Client: The target is a carboxypeptidase regulatory-like domain-containing protein from Chitinibacteraceae.

Target sequence: MKLLQTTVLKAAALACLLVAPAYAADRMGAADFISGGVGDEELAQIRSQRGDYNVHVLLTEKSGAYLSGVHVVVSDRNGQVVIDTETRGPYFYARLPAGQYTLVASSDGHTQTRKLNVGHGKGSDMHLAL

Starting binder sequence: SSKILNGKVTAKKDGKDAKVESEDGASFKVTRKKDVVKIEASNGAIVFIVLPKDDDKPPQPVYFKKKAKLEITDVKKEDGVVTVKLRLRIN

This is the structural model for those sequences.
Amino acid sequence: MKLLQTTVLKAAALACLLVAPAYAADRMGAADFISGGVGDEELAQIRSQRGDYNVHVLLTEKSGAYLSGVHVVVSDRNGQVVIDTETRGPYFYARLPAGQYTLVASSDGHTQTRKLNVGHGKGSDMHLAL
Amino acid sequence: SSKILNGKVTAKKDGKDAKVESEDGASFKVTRKKDVVKIEASNGAIVFIVLPKDDDKPPQPVYFKKKAKLEITDVKKEDGVVTVKLRLRIN
């Protein structure tokens, strides 16, 4: 029951923050992200926001089962960490300035690393199996 | 040494709750909100089961915490009833 109240507050704040990208970008500096997609309602919400992000990641284990609670670290070409988070669903979307990045996803001792090349109007779609 | 205990969670598509059965020594807290069933084991493992409205889509597990300690061994959907079999590892 207390988790439901926290979820409601989170959902309301998330919708407002995501619809106002300048607010989210100001709070996150040059990078922003969202994660979710557990259940039909969350999935519809994150899919409706896909266009606000240029990196789109689906996280599963090797069997194909969806994963959440995945530790995701994104670093720029200089090794500076720009995102360090634990996912809240199988989908992780990020908005990154143009440049080269390394994404490391880890869960339960399993790790996947990907190089990202983010350009103007160019994004990256990926599926990481851990 | 670790101990492996079995559990079973049952949820009706048109229902609002879920039922759990388990071997002695295993404890699960099962809560449901709409199409999402959350299963929390006594060892701290957490998994979600998404119950799709579309009959052509199978129920979908989403592992959250300690998936090596809680394994889904079977998921079935028959006549609007989803049954999930669980295997819990306790150290």

Consultant: Every structure and binding effect discussed here is inferred by computation, not observed in an experiment.

Client: For the first step, what does swapping the binder's phenylalanine 64 to arginine do to binding?

Consultant: It is predicted to enhance it. Phe64, on the binder's sixth strand, lies against the target's Ser68 and Gly69. Arginine keeps the Gly69 contact and adds a salt bridge to the target's Glu86, while the binder's Lys66 gains a backbone hydrogen bond to the target's Asp108. These polar links may explain the gain. This variant becomes the baseline, the design that new swaps are made on and compared with.

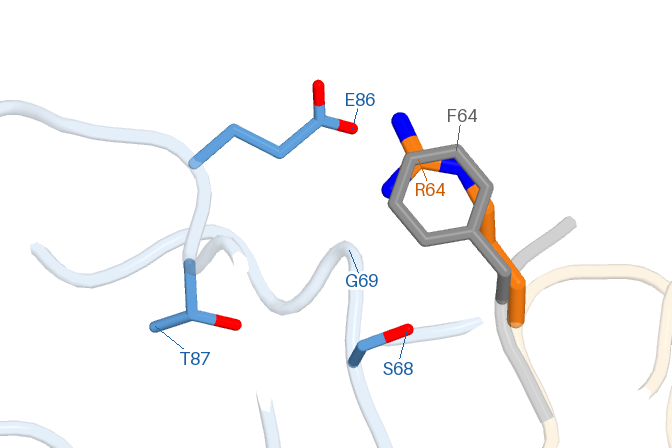
Phenylalanine 64 to arginine, with the old side chain gray, the new one orange, and the target's Ser68, Gly69, Glu86 and Thr87 blue. Each close-up shows one of several predicted models, with close polar atoms joined by dashes; the text counts only contacts that most of the models share.

Client: True or false: changing valine 62 to lysine makes binding less tight than the baseline's.

Consultant: True, far less tight by prediction. Val62, on the same strand, nestles against the target's Tyr66 and Leu67. Lysine yields no reliable pose, so its contacts are unknown, but a long, charged chain seems ill suited to that hydrophobic spot.

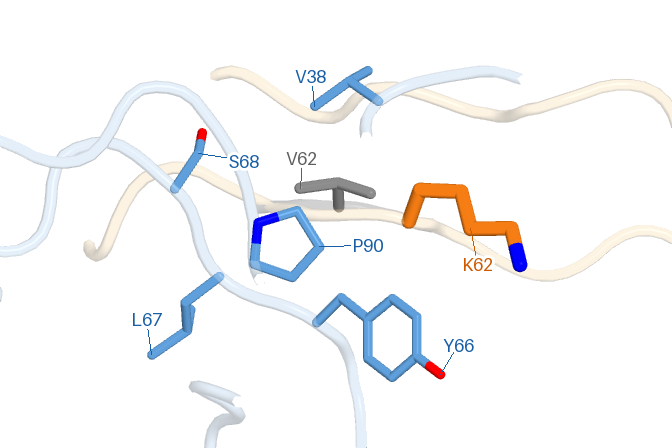
Valine 62 to lysine, overlaid on the earlier pose beside the target's Val38, Tyr66 and Leu67.

Client: Is the binder improved by lysine 34 to arginine?

Consultant: It appears not; predicted binding hardly changes. Either residue reaches from this binder loop to form a salt bridge with Glu41 in a target helix, so the two positive charges seem interchangeable. Lysine stays.

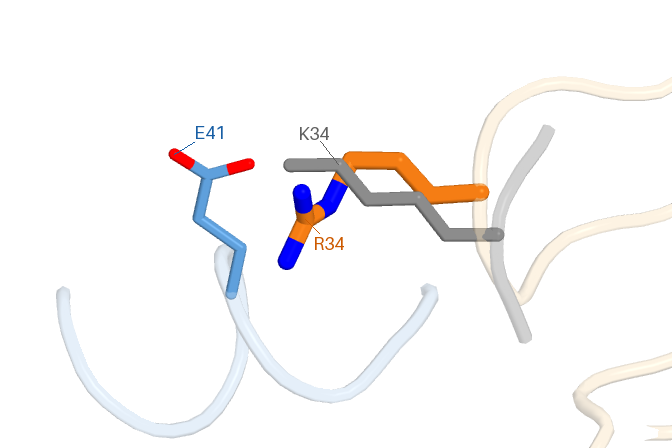
Lysine 34 to arginine, with the target's Glu41.

Client: After proline 61 to lysine, is binding more or less avid?

Consultant: Apparently neither, in the model. Pro61, on the sixth strand, only grazes the target's Tyr66. Lysine has the backbone NH that proline lacks, and it forms a backbone hydrogen bond with Tyr66, but this brings no clear benefit. The baseline stands.

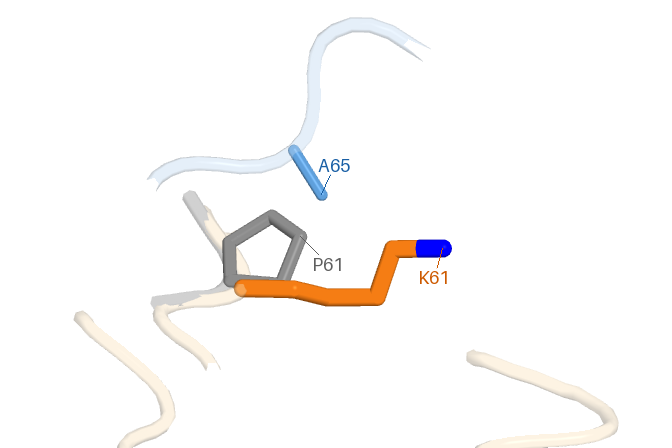
Proline 61 to lysine, near the target's Ala65.

Client: Would you expect tyrosine 63 to valine to loosen the binder's hold?

Consultant: Yes, the predicted hold is much looser. Tyr63 rests on the target's Ala65 and pairs its backbone with the target's Tyr66 and Ser68. Valine keeps that pairing but touches the target's Glu61 and Leu67 instead, and the binder's Val62, Lys66 and Lys67 each lose a contact. The ring may help seat this whole stretch.

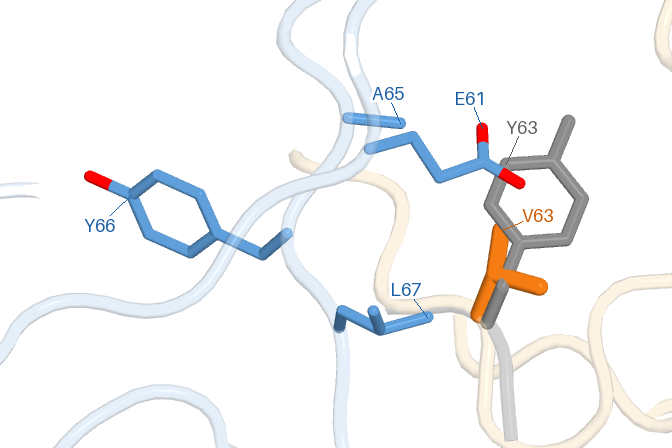
Tyrosine 63 to valine, with the target's Glu61, Ala65, Tyr66 and Leu67.

Client: Sum up the effect of lysine 53 to serine.

Consultant: Reduced binding, as modelled. Both residues in this binder loop merely brush the target's Asp40, so the contacts don't explain the loss. Perhaps a positive charge near that acid helps at a distance.

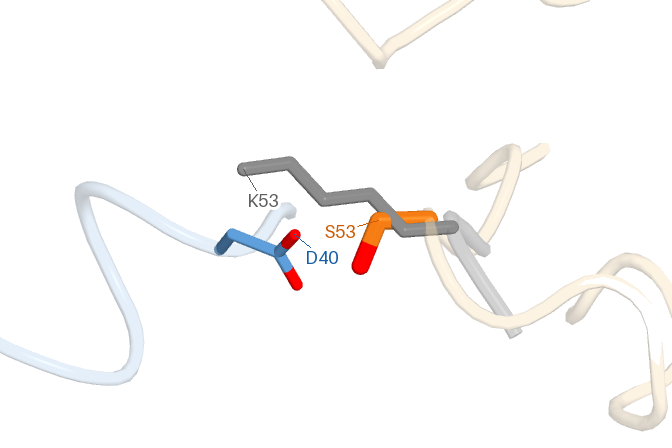
Lysine 53 to serine, with the old binder overlaid on the new pose near the target's Asp40.

Client: True or false: arginine 64 to tyrosine weakens binding relative to the baseline.

Consultant: False; computed binding is roughly equal. Tyrosine trades the salt bridge with the target's Glu86 for a hydrogen bond and touches the target's Ser68 as well as Gly69. The pose shifts, and the binder's Lys65 takes up a salt bridge with Glu86, possibly compensating. Arginine stays.

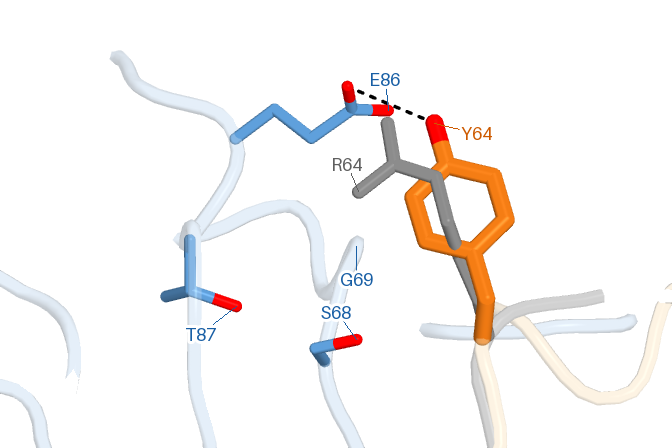
Arginine 64 to tyrosine, with the target's Ser68, Gly69, Glu86 and Thr87.

Client: Does valine 50 to alanine improve the binder?

Consultant: It appears not; predicted binding worsens. Val50, on the fifth strand, covers Val38 and Gly39 in a target loop, whereas alanine scarcely reaches Gly39. The binder's Asp35 also stops packing against the target's Asp40. Small gains elsewhere evidently don't replace the lost hydrophobic bulk.

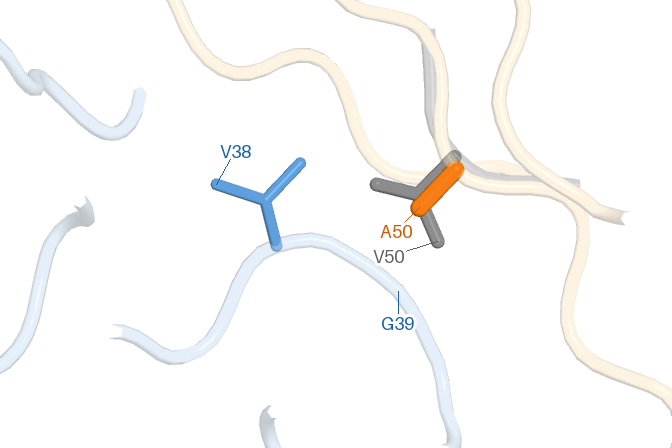
Valine 50 to alanine, with the target's Val38 and Gly39.

Client: With valine 62 to aspartate, does it bind more or less avidly?

Consultant: Far less avidly, the prediction says, and no trustworthy pose emerges. Burying a carboxylate where valine meets the target's Tyr66 and Leu67 would probably be costly. Neither charge is tolerated here.

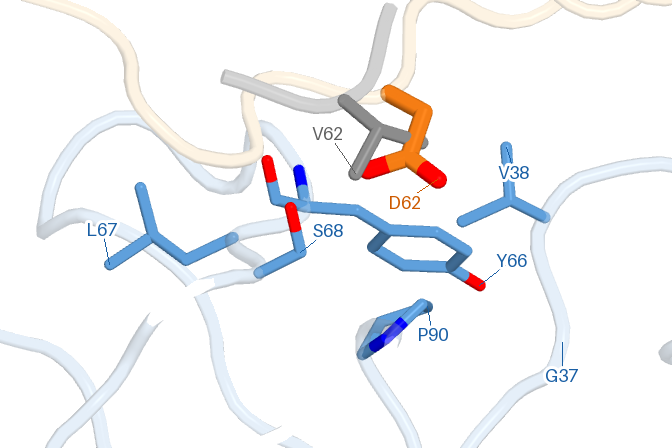
Valine 62 to aspartate, overlaid on the earlier pose beside the target's Val38, Tyr66 and Leu67.

Client: Would valine 62 to methionine loosen the hold?

Consultant: Yes, it is predicted to loosen greatly, again with no dependable pose. Methionine is hydrophobic, so charge cannot be the whole story. Valine's compact, branched shape, which also favors strands, probably matters against the target's Tyr66 and Leu67.

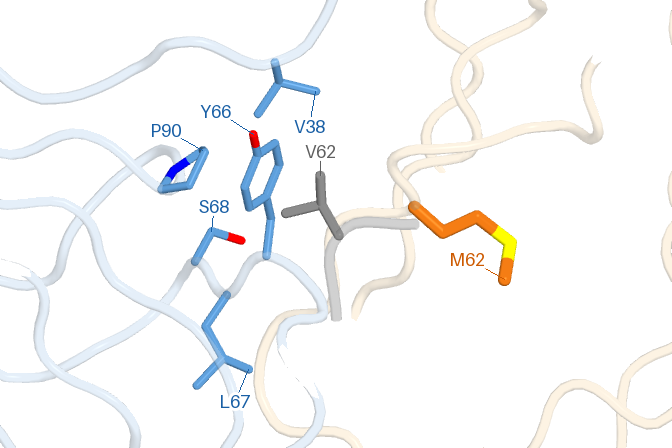
Valine 62 to methionine, with the target's Val38, Tyr66, Leu67 and Pro90.

Client: What is the consequence of aspartate 35 to asparagine?

Consultant: Sharply reduced binding is predicted. Asp35, in a binder loop, fits against the target's Gly39 and Asp40 and hydrogen-bonds to the Asp40 backbone, despite the like charges. Asparagine removes that repulsion and still hydrogen-bonds to Asp40, but loses the packing. The carboxylate's grip on the backbone seems to outweigh the repulsion.

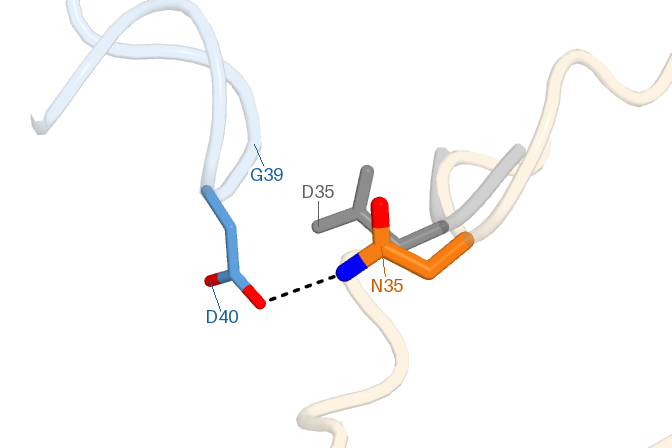
Aspartate 35 to asparagine, with the target's Gly39 and Asp40.

Client: True or false: aspartate 35 to histidine binds less tightly than the baseline.

Consultant: True, and the computed drop is large. Histidine makes no lasting contact with the target, giving up both the packing on its Gly39 and Asp40 and the backbone hydrogen bond. That again suggests a need for a small, charged acceptor.

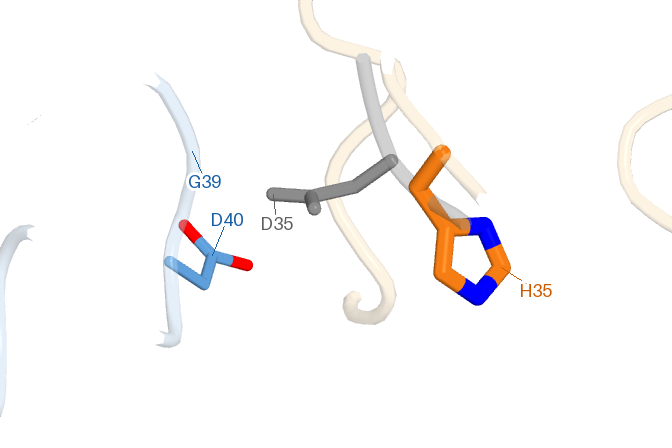
Aspartate 35 to histidine, with the target's Gly39 and Asp40.

Client: Is lysine 67 to isoleucine an improvement?

Consultant: Apparently not; modelled binding worsens. Lys67, in the loop after the sixth strand, leans on the target's Glu61, while isoleucine finds no stable partner. The binder's Lys66 forms a salt bridge with Glu61 but loses its bond to the target's Asp108. A short hydrophobic chain seems a poor match for this acidic patch.

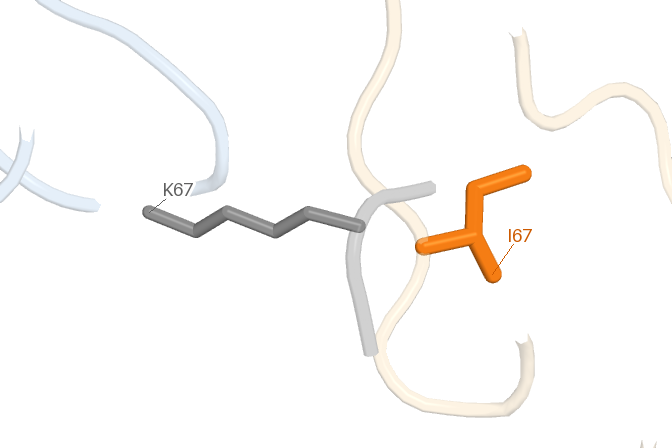
Lysine 67 to isoleucine, with the old binder overlaid on the new pose and no target residue close enough to draw.

Client: And after lysine 67 to arginine, is binding more or less avid?

Consultant: More avid, by prediction. Where lysine only touches the target's Glu61, arginine forms salt bridges with both Glu61 and Asp108, packs against Leu67 and hydrogen-bonds to the Leu130 backbone, all on the target. Its broad guanidinium group can serve several acceptors at once, which likely explains the gain. This is the new baseline.

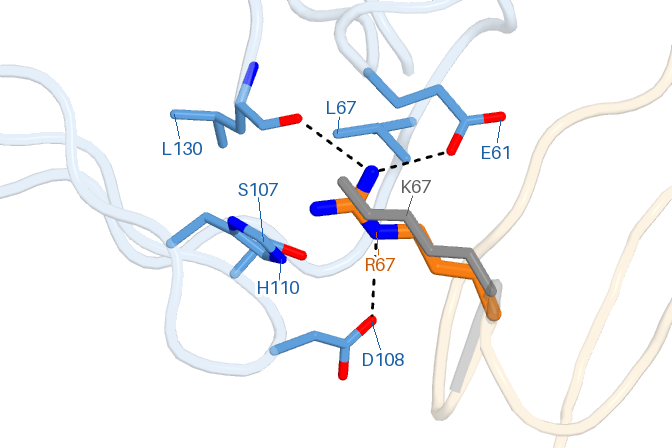
Lysine 67 to arginine, with the target's Glu61, Leu67, Ser107, Asp108, His110 and Leu130.

Client: Would you expect valine 62 to phenylalanine to loosen the hold?

Consultant: Yes, the modelled hold is far weaker. The ring keeps the target's Tyr66 and reaches its Val38 and Pro90, but loses its Leu67, and the binder's Arg64 comes off the target's Gly69. The extra bulk probably disturbs the strand's fit.

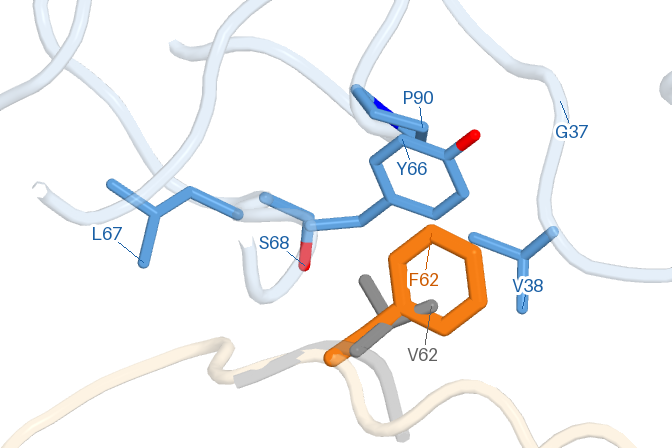
Valine 62 to phenylalanine, with the target's Val38, Tyr66, Leu67 and Pro90.

Client: How would you summarise phenylalanine 48 to leucine?

Consultant: Essentially unaltered binding is expected. Both residues sit on the fifth strand against the target's Val38, so the ring seems dispensable. The binder's Arg64 trades the target's Gly69 and Glu86 for hydrogen bonds to its Ser68 and the backbone of its Arg88. The baseline keeps phenylalanine.

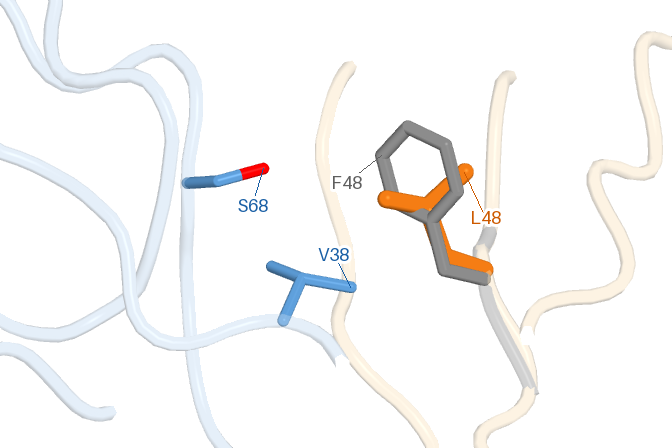
Phenylalanine 48 to leucine, with the target's Val38 and Ser68.

Client: True or false: arginine 67 to tyrosine binds less tightly than the baseline.

Consultant: True, according to the prediction. Tyrosine only skims the target's Asp108, forfeiting both salt bridges and the bond to its Leu130, and the binder's Lys66 loses its backbone bond to Asp108. Size apparently cannot stand in for positive charge here.

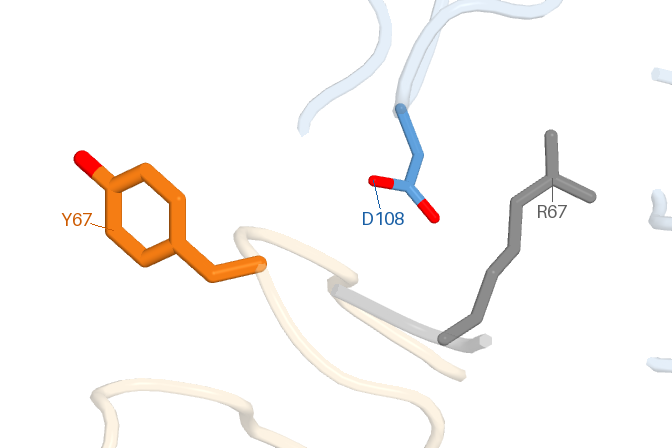
Arginine 67 to tyrosine, with the old binder overlaid on the new pose near the target's Asp108.

Client: Is the binder improved by valine 36 to methionine?

Consultant: It appears not; predicted binding is much worse. Val36, on the fourth strand, sits against the target's Val38. The variant has no convincing pose, so crowding by the longer chain is only a guess.

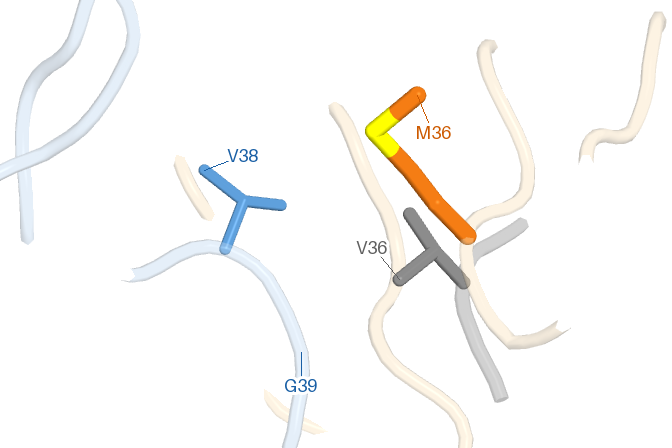
Valine 36 to methionine, with the target's Val38 and Gly39.

Client: After phenylalanine 48 to aspartate, is binding more or less avid?

Consultant: More avid, the model suggests. Aspartate still touches the target's Val38, and the binder's Val62 gains contacts with the target's Val38 and Ser68. Removing the ring may let the surfaces settle closer, though leucine brings no such benefit and the contacts reveal no role for the charge. The swap is carried forward.

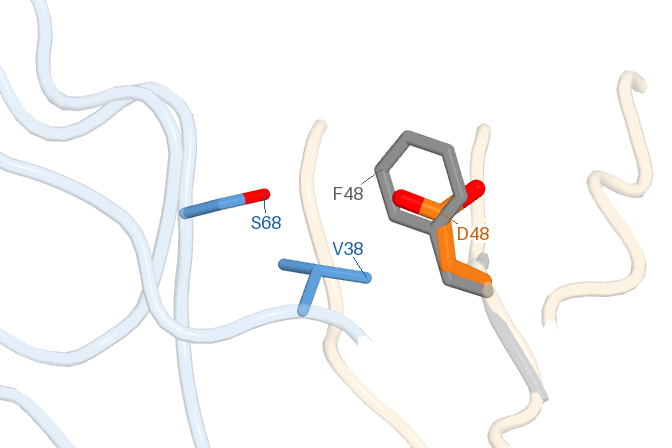
Phenylalanine 48 to aspartate, with the target's Val38 and Ser68.

Client: Which design comes out best?

Consultant: The one combining phenylalanine 64 to arginine, lysine 67 to arginine and phenylalanine 48 to aspartate. It is predicted to bind far better than the start, with a confidently modelled interface.

Its sequence is: SSKILNGKVTAKKDGKDAKVESEDGASFKVTRKKDVVKIEASNGAIVDIVLPKDDDKPPQPVYRKKRAKLEITDVKKEDGVVTVKLRLRIN

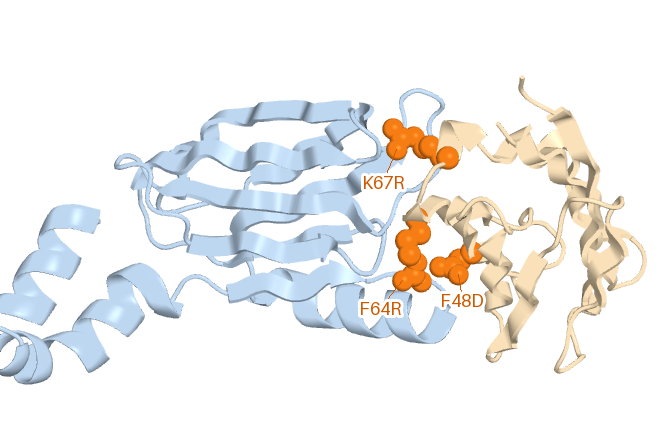
The final complex, with the target pale blue, the binder pale orange and the side chains that differ from the start as orange spheres.

Client: So what does this target want from a binder?

Consultant: The predictions favor a strand that pairs with the target's Tyr66 and Ser68 through the binder's Tyr63, with compact Val62 beside it. Around the target's loop from Val38 to Asp40, they favor valines at binder positions 36 and 50, aspartate at 35 to hold the backbone, and aspartate over phenylalanine or leucine at 48.

They also favor positive charge toward the target's acids: arginine at binder position 67 for Glu61 and Asp108, lysine or arginine at 34 for Glu41, and lysine over serine at 53. At 64, arginine and tyrosine do about equally well, and the Glu86 salt bridge is absent from the final model, so it seems optional.

The predictions argue against charged or larger residues at 62, a longer chain at 36, shrinking 50 or 63, and giving up the charge at 35 or 67.